The target is a SmpA/OmlA domain-containing lipoprotein from Cytophagales: MRFISKISFCLLLLASSCTPPSSIGGLDLEIWRGDRGACKGQRAALEENLVSVKPGLLGKSSNEIGRLFGAPDIQQLGKRNLKTYIYFLESGPHCTDKKLVSQSKKAVFRFNAVSLLTEINIQQAMPE

The starting binder is a nanobody, numbered sequentially rather than by an antibody scheme: QVQLVESGGGLVQAGDSLRLSCAASGRDVSDLPMAWFRQAPGKEREFVAAIGWGGGSTYYADSVRGRFTISKDNAKNTVNLRMNSLKSEDTAIYYCAADRYFLGEVTPKEDDYDYWGQGTQVTVSS

Predicted complex (target, then binder):
Amino acid sequence: MRFISKISFCLLLLASSCTPPSSIGGLDLEIWRGDRGACKGQRAALEENLVSVKPGLLGKSSNEIGRLFGAPDIQQLGKRNLKTYIYFLESGPHCTDKKLVSQSKKAVFRFNAVSLLTEINIQQAMPE
Amino acid sequence: QVQLVESGGGLVQAGDSLRLSCAASGRDVSDLPMAWFRQAPGKEREFVAAIGWGGGSTYYADSVRGRFTISKDNAKNTVNLRMNSLKSEDTAIYYCAADRYFLGEVTPKEDDYDYWGQGTQVTVSS
């Protein structure tokens, strides 16, 4: 009985996928998560892969996006107080001082009122 | 706008444990890198512990490592500091802080945090 309970508990934990995946499609998520702010210059090479996997990301929760891509470089509330995650794709002044406004290319993930991803835009301007 | 309110301070004896809580409003604590700082009389405010976005990464000042534990409670929207084996040198006002802009690792730098609570006094008597 105790042995069976331990096995069931372990199987439930494994089924919940506690570790973050190493990739999604052709996008190397380990490199992505390791290059915060794109300040090691590695995320720029992943842009094409991000565009490729983008349709499969829409509708995921902000928690699932965070599990995949790691903490956003900047998190802010946009218009209507909707959550926005920003991941830089290129290095810039934000790598020296994170509070400087940076026009470096970035991926902007926008979520709806129930925290589901509706939009990913690649842009240089900070999102409104 | 984020508001932070600390609680749980008080007078305890050396060797005791104490749990501080920081209630956040305006944002989910899961979305904010947060930290505890402290300031003893006549000294500069110093870093104690930090917890990153999502609650996975934690950092501690050497003086508290192994004795203090920082954690998030998403259901209550709080960040907690459990302080074990308290010493007289832990006597200070403890401040909760949050970083509106997250970029990379949580840091021990006071200037990186945009929101601050009012502080809660912890006094450890011998």

All structures and outcomes here are computed predictions that have not been tested experimentally.

What happens when the binder takes D31->M + R100->E + L103->I? This variant is predicted to bind much more weakly. In the starting design, D31 in CDR1 forms a salt bridge with target K83 and hydrogen-bonds to target Q75. In CDR3, R100 only grazes Q75, while L103 rests against target D73, H94 and K98. The variant has no reliable pose, and no single substitution can be blamed.

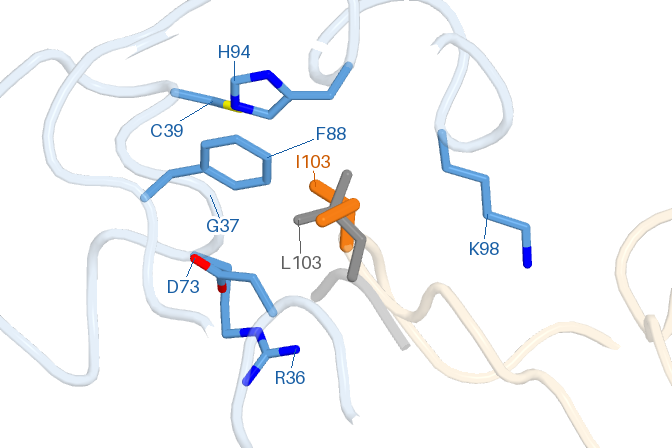
L103->I near target D73, H94 and K98, with the old side chain gray, the new one orange and target residues blue. Here and below, any dashes link polar atoms that lie close in one sampled model; the text counts only contacts that most of the models share.

What does D31->M do alone? It is expected to reduce affinity, and the model cannot place the binder with confidence. Methionine is uncharged and a poor hydrogen-bonding partner, so the likely cost is the loss of aspartate's polar links to target K83 and Q75.

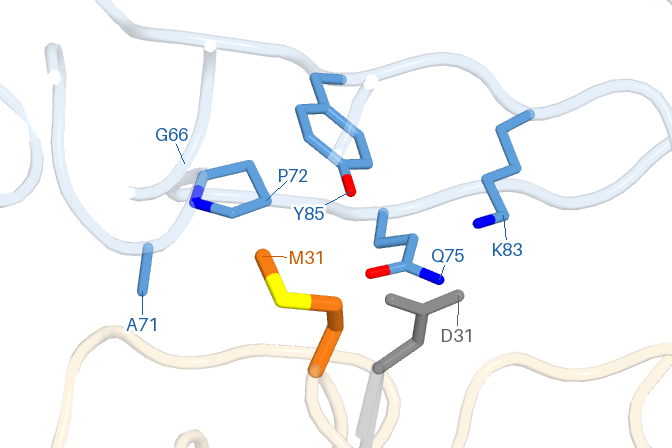
D31->M beside target Q75 and K83.

How does W53->Y, in CDR2, fare? Predicted binding is much weaker. The tryptophan lies against target G66, A71, P72 and Y85 and hydrogen-bonds to Q75. Tyrosine yields no dependable pose, perhaps because its smaller ring cannot cover that patch while reaching Q75.

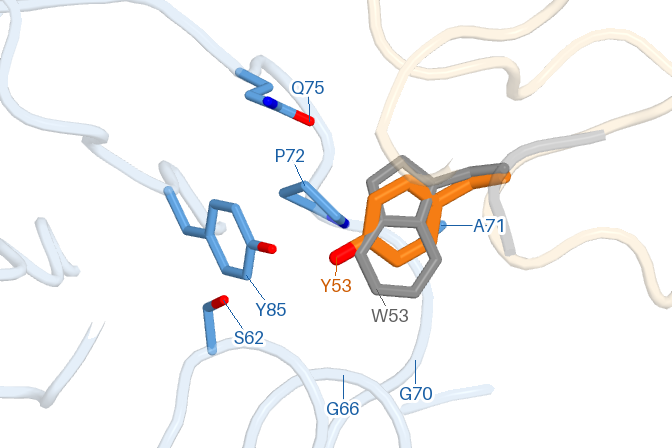
W53->Y laid onto the earlier design's pose, near target A71, P72, Q75 and Y85.

And what of W53->Y + L103->Y + E105->Y? This combination is expected to reduce affinity sharply, leaving the pose uncertain. Binder E105 had only skimmed target R36, whereas W53 and L103 were both well packed. W53->Y is costly by itself, so little can be learned here about the other tyrosines.

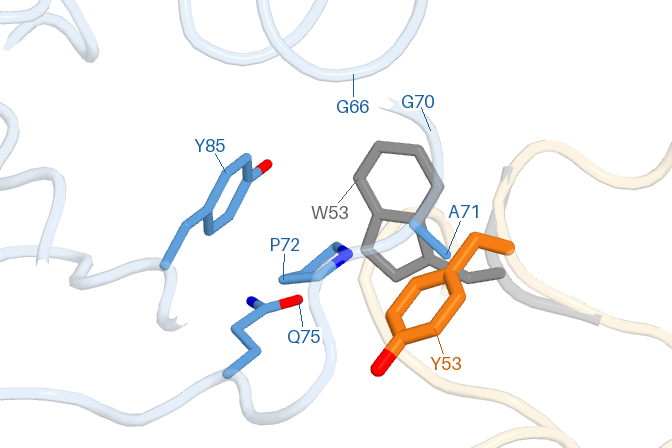
W53->Y laid onto the earlier design's pose, beside target G66, A71, P72 and Y85.

What follows from W53->N? The variant is predicted to bind far more weakly, with no trustworthy pose. Asparagine can donate a hydrogen bond, as tryptophan does, but offers little surface to target A71, P72 and Y85. Hydrogen-bonding ability alone seems insufficient here.

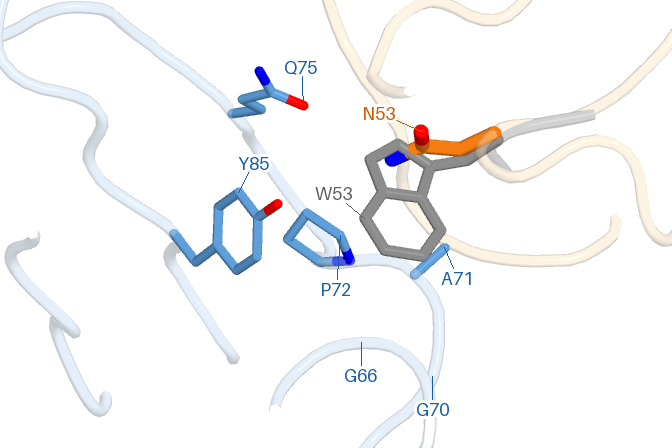
W53->N laid onto the earlier design's pose, near target P72, Q75 and Y85.

What is the effect of L103->G? A large drop in affinity is predicted, and the binder finds no settled position. Glycine removes the side chain that packed against target D73, H94 and K98, and it may also loosen CDR3. The starting design remains the best design so far.

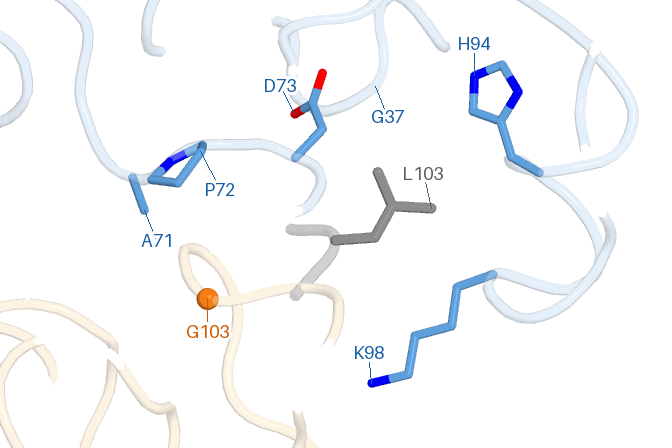
L103->G laid onto the earlier design's pose, near target D73, H94 and K98.

How does the binder respond to G26->S + R100->E + L103->I? It is predicted to bind more tightly, and all three substitutions are carried forward. Position 26 in CDR1 makes no lasting target contact before or after. E100 now pairs backbone to backbone with Q75 on a target strand and hydrogen-bonds to the backbone of target L77. I103 keeps leucine's partners and adds target F88.

CDR1 also rearranges: binder D31 gives up its links to target Q75 and K83, while binder D28 engages both and L32 packs against Q75. The closer backbone pairing may help, but no substitution is isolated.

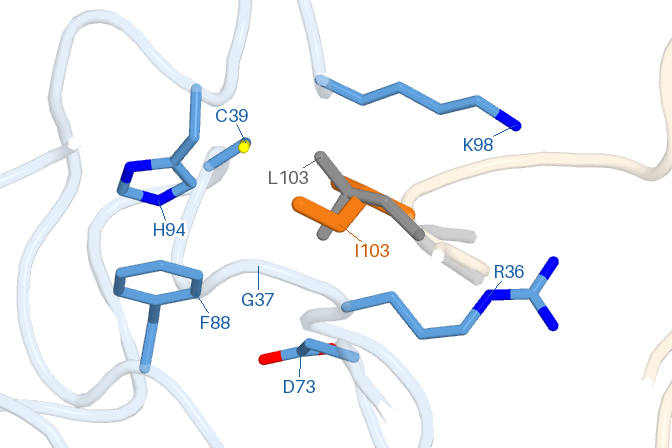
L103->I among target D73, F88, H94 and K98.

What comes of D28->W + L32->F + G104->L? The variant is expected to bind much more weakly than the best design so far. W28 packs against target L77 and K83 but loses aspartate's salt bridge to K83 and backbone hydrogen bond to Q75. F32 meets Q75 as leucine did, position 104 trades a glancing contact with target R36 for one with C95, and binder Y101 leaves target K99. The lost polar links are plausible culprits, though the substitutions cannot be separated.

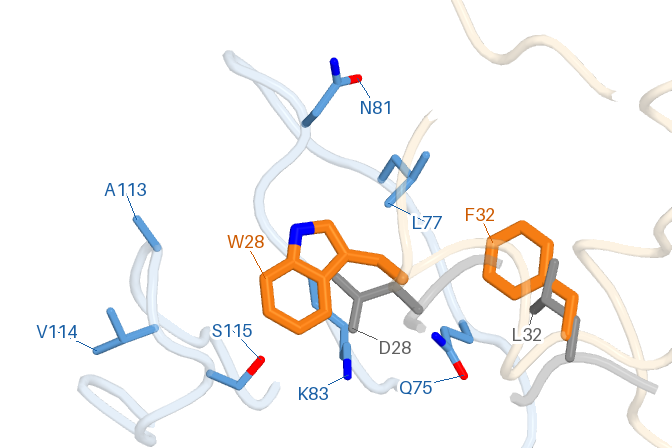
D28->W and L32->F near target Q75, L77 and K83.

What does R27->F bring to CDR1? It is expected to reduce affinity. Arginine only brushed target N63, whereas phenylalanine packs against target L77. Binder D31 regains its salt bridge to target K83, but D28 loses its packing there and its backbone bond to target Q75, and W53 loses its own bond to Q75. The new hydrophobic contact apparently does not pay for the rearrangement.

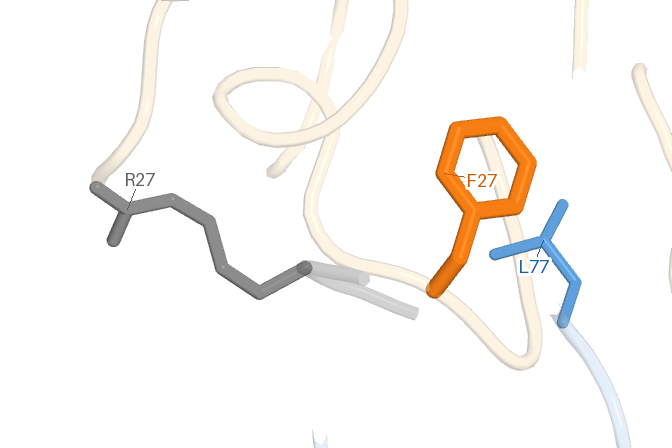
R27->F beside target L77, with the old binder laid onto the new pose.

Where does I103->P lead? Predicted affinity falls steeply, and no credible pose emerges. Proline constrains the backbone, lacks an amide hydrogen and has less reach than isoleucine, any of which could upset the fit against target D73, F88, H94 and K98.

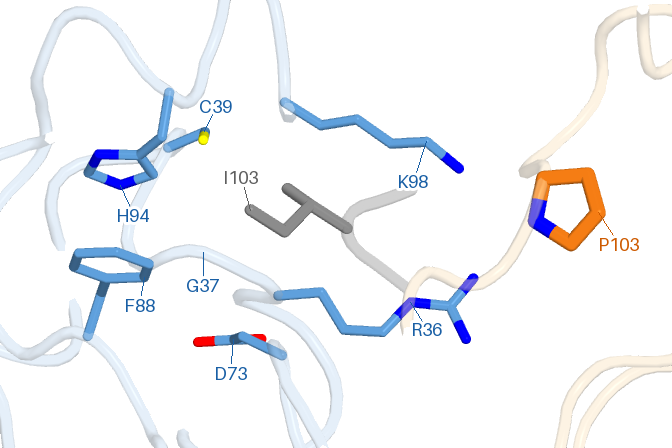
I103->P laid onto the earlier design's pose, near target D73, F88, H94 and K98.

How about I103->Y? This variant is predicted to bind more weakly. Tyrosine keeps isoleucine's partners, adds packing on target I74, pairs with the backbone of target D73 and hydrogen-bonds to that of K98. However, binder E100 loses its backbone pairing with target Q75. The bulky ring may shift CDR3, so richer local contacts need not mean a better interface.

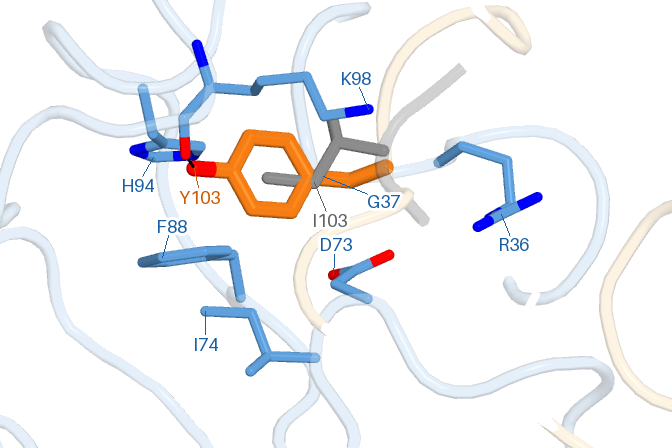
I103->Y among target D73, I74, F88, H94 and K98.

What does W53->Y do in the best design so far? Weaker binding is predicted, this time with a pose to inspect. Tyrosine retains only the packing on target A71, giving up G66, P72, Y85 and the hydrogen bond to Q75. Binder I103 also slips off target K98. This supports the idea that the patch needs tryptophan's broad ring.

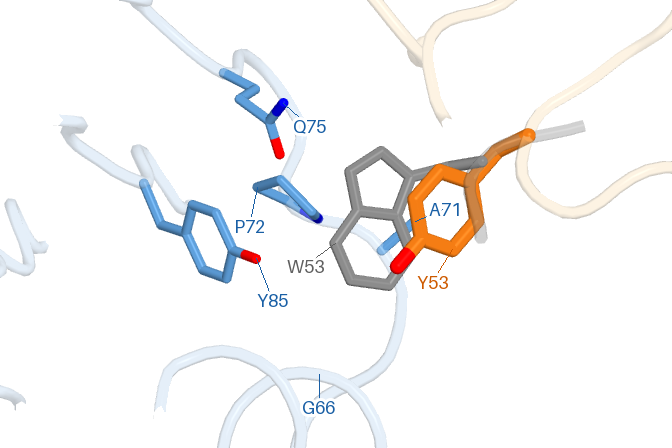
W53->Y near target G66, A71, P72, Q75 and Y85.

And D31->M in this same background? It is expected to enhance affinity and is carried forward. Here D31 only skims target N63 and Q75, and methionine likewise just grazes Q75, so the contacts do not explain the gain. They do suggest why the earlier penalty is gone: binder D28 now supplies the salt bridge to target K83. The same substitution can have opposite effects as its neighbours change roles.

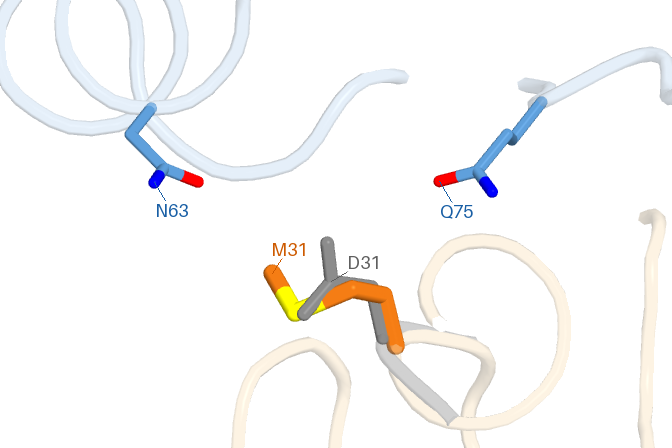
D31->M near target N63 and Q75.

What difference does D112->E make in CDR3? Predicted affinity is about the same, and the substitution is not kept. Glutamate still packs against target K98 and adds a salt bridge to it, but the backbone hydrogen bond to target K99 disappears. These changes may roughly cancel.

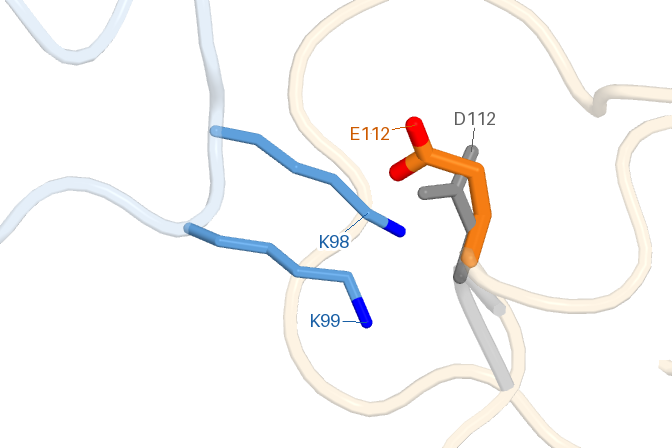
D112->E beside target K98 and K99.

What happens with L32->Y + F102->R + D112->Q? The binder is predicted to bind far more weakly and has no convincing pose. L32 had packed against target Q75, F102 against P72 and Q75, and D112 against K98. Adding positive charge and removing negative charge near target R36, K98 and K99 could be unfavorable, although the individual effects are unknown.

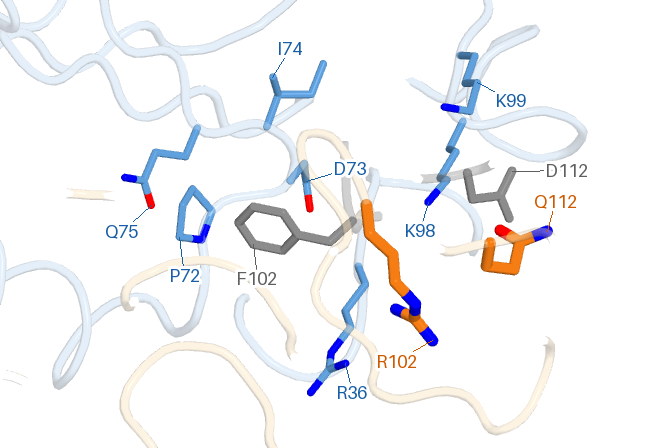
F102->R and D112->Q near target R36, P72, Q75, K98 and K99.

How does E100->S + Y101->W + I103->Y compare? It is expected to reduce affinity. S100 loses the backbone pairing with target Q75. W101 keeps tyrosine's contact with target K99 but not those with I74 and K98. Y103 pairs with the backbone of target D73 and packs on H94 and K98, while leaving F88. CDR3 seems less well seated, though I103->Y was already unfavorable alone in an earlier background.

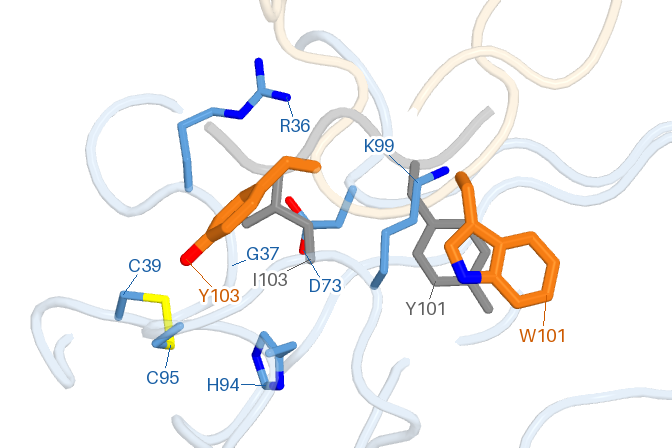
I103->Y and Y101->W near target D73, H94 and K99.

What about Y101->R? Little change in affinity is predicted, so tyrosine stays. Arginine preserves the packing on target I74 and K98 and the backbone bond to K98, adding a bond to that lysine's backbone but losing K99. Binder F102 shifts from target P72 and Q75 to R36, and binder D111 replaces D112 in bonding to K99. Arginine's long aliphatic stem can apparently stand in for the ring.

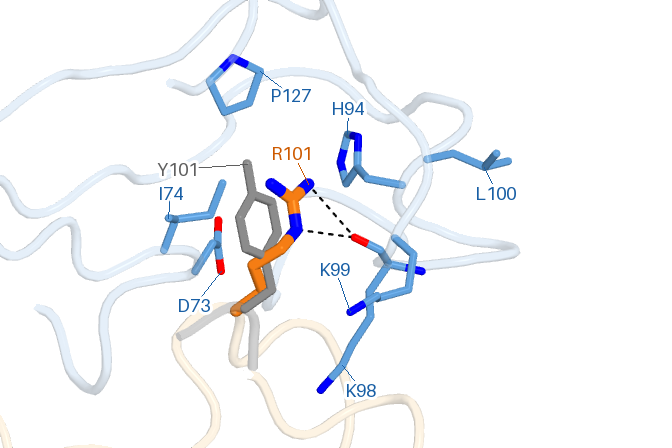
Y101->R near target I74, K98 and K99.

What results from F102->V? The variant is predicted to bind more tightly and is kept. Valine preserves the backbone bonds to target R36 and D73 and the packing on P72, while releasing Q75. Binder I103 gains backbone pairing with D73 and contact with target G37, and binder L32 reaches target L77, although W53 leaves target G66. A smaller, beta-branched residue may let CDR3 lie more snugly along the target strand.

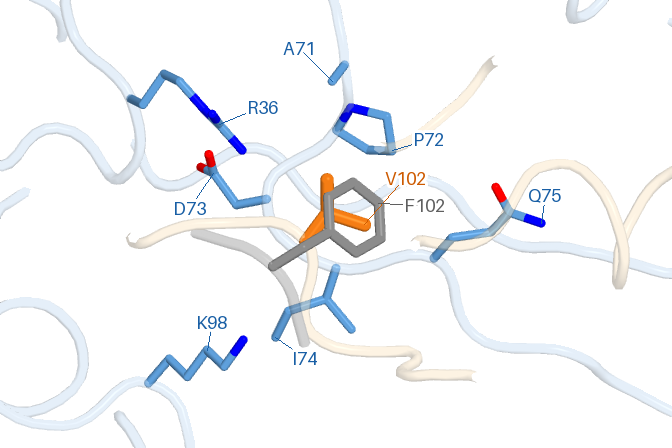
F102->V near target R36, P72, D73 and Q75.

The best design overall carries G26->S + D31->M + R100->E + F102->V + L103->I. It has a confidently modelled interface and is predicted to bind much more tightly than the starting nanobody: QVQLVESGGGLVQAGDSLRLSCAASSRDVSMLPMAWFRQAPGKEREFVAAIGWGGGSTYYADSVRGRFTISKDNAKNTVNLRMNSLKSEDTAIYYCAADEYVIGEVTPKEDDYDYWGQGTQVTVSS

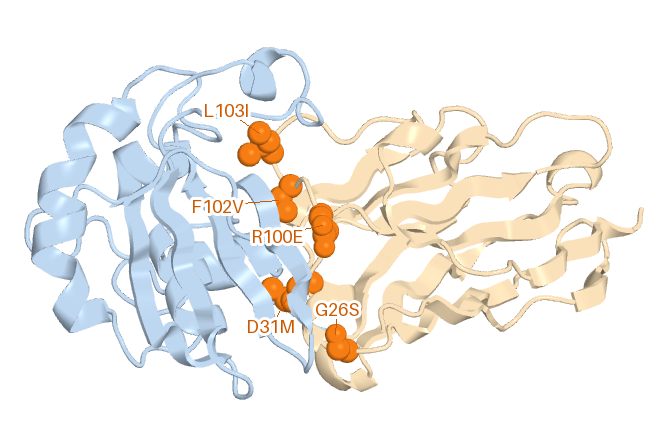
The final complex, with the target pale blue, the binder pale orange and side chains that differ from the start as orange spheres.

So what does this target want from a binder? The predictions favor a CDR3 that runs along the target strand from D73 to L77, with backbone pairing from binder E100, V102 and I103. Compact, branched hydrophobic side chains suit positions 102 and 103, while position 101 accepts tyrosine or arginine against target I74 and K98. Binder D99 and D114 provide negative charge for the target's K98 and K99 loop, with aspartate or glutamate at 112 alongside.

Outside CDR3, the models favor tryptophan at binder position 53 to cover target A71, P72 and Y85, an acidic partner for target K83, here D28, and leucine at 32 against target Q75 and L77. Methionine at 31 is favored only in the background where D28 has taken over the salt bridge. The predictions argue against tyrosine or asparagine at 53, glycine, proline or tyrosine at 103, and phenylalanine at 27, and more generally against gaining a local contact at the expense of the hydrogen bonds to target Q75.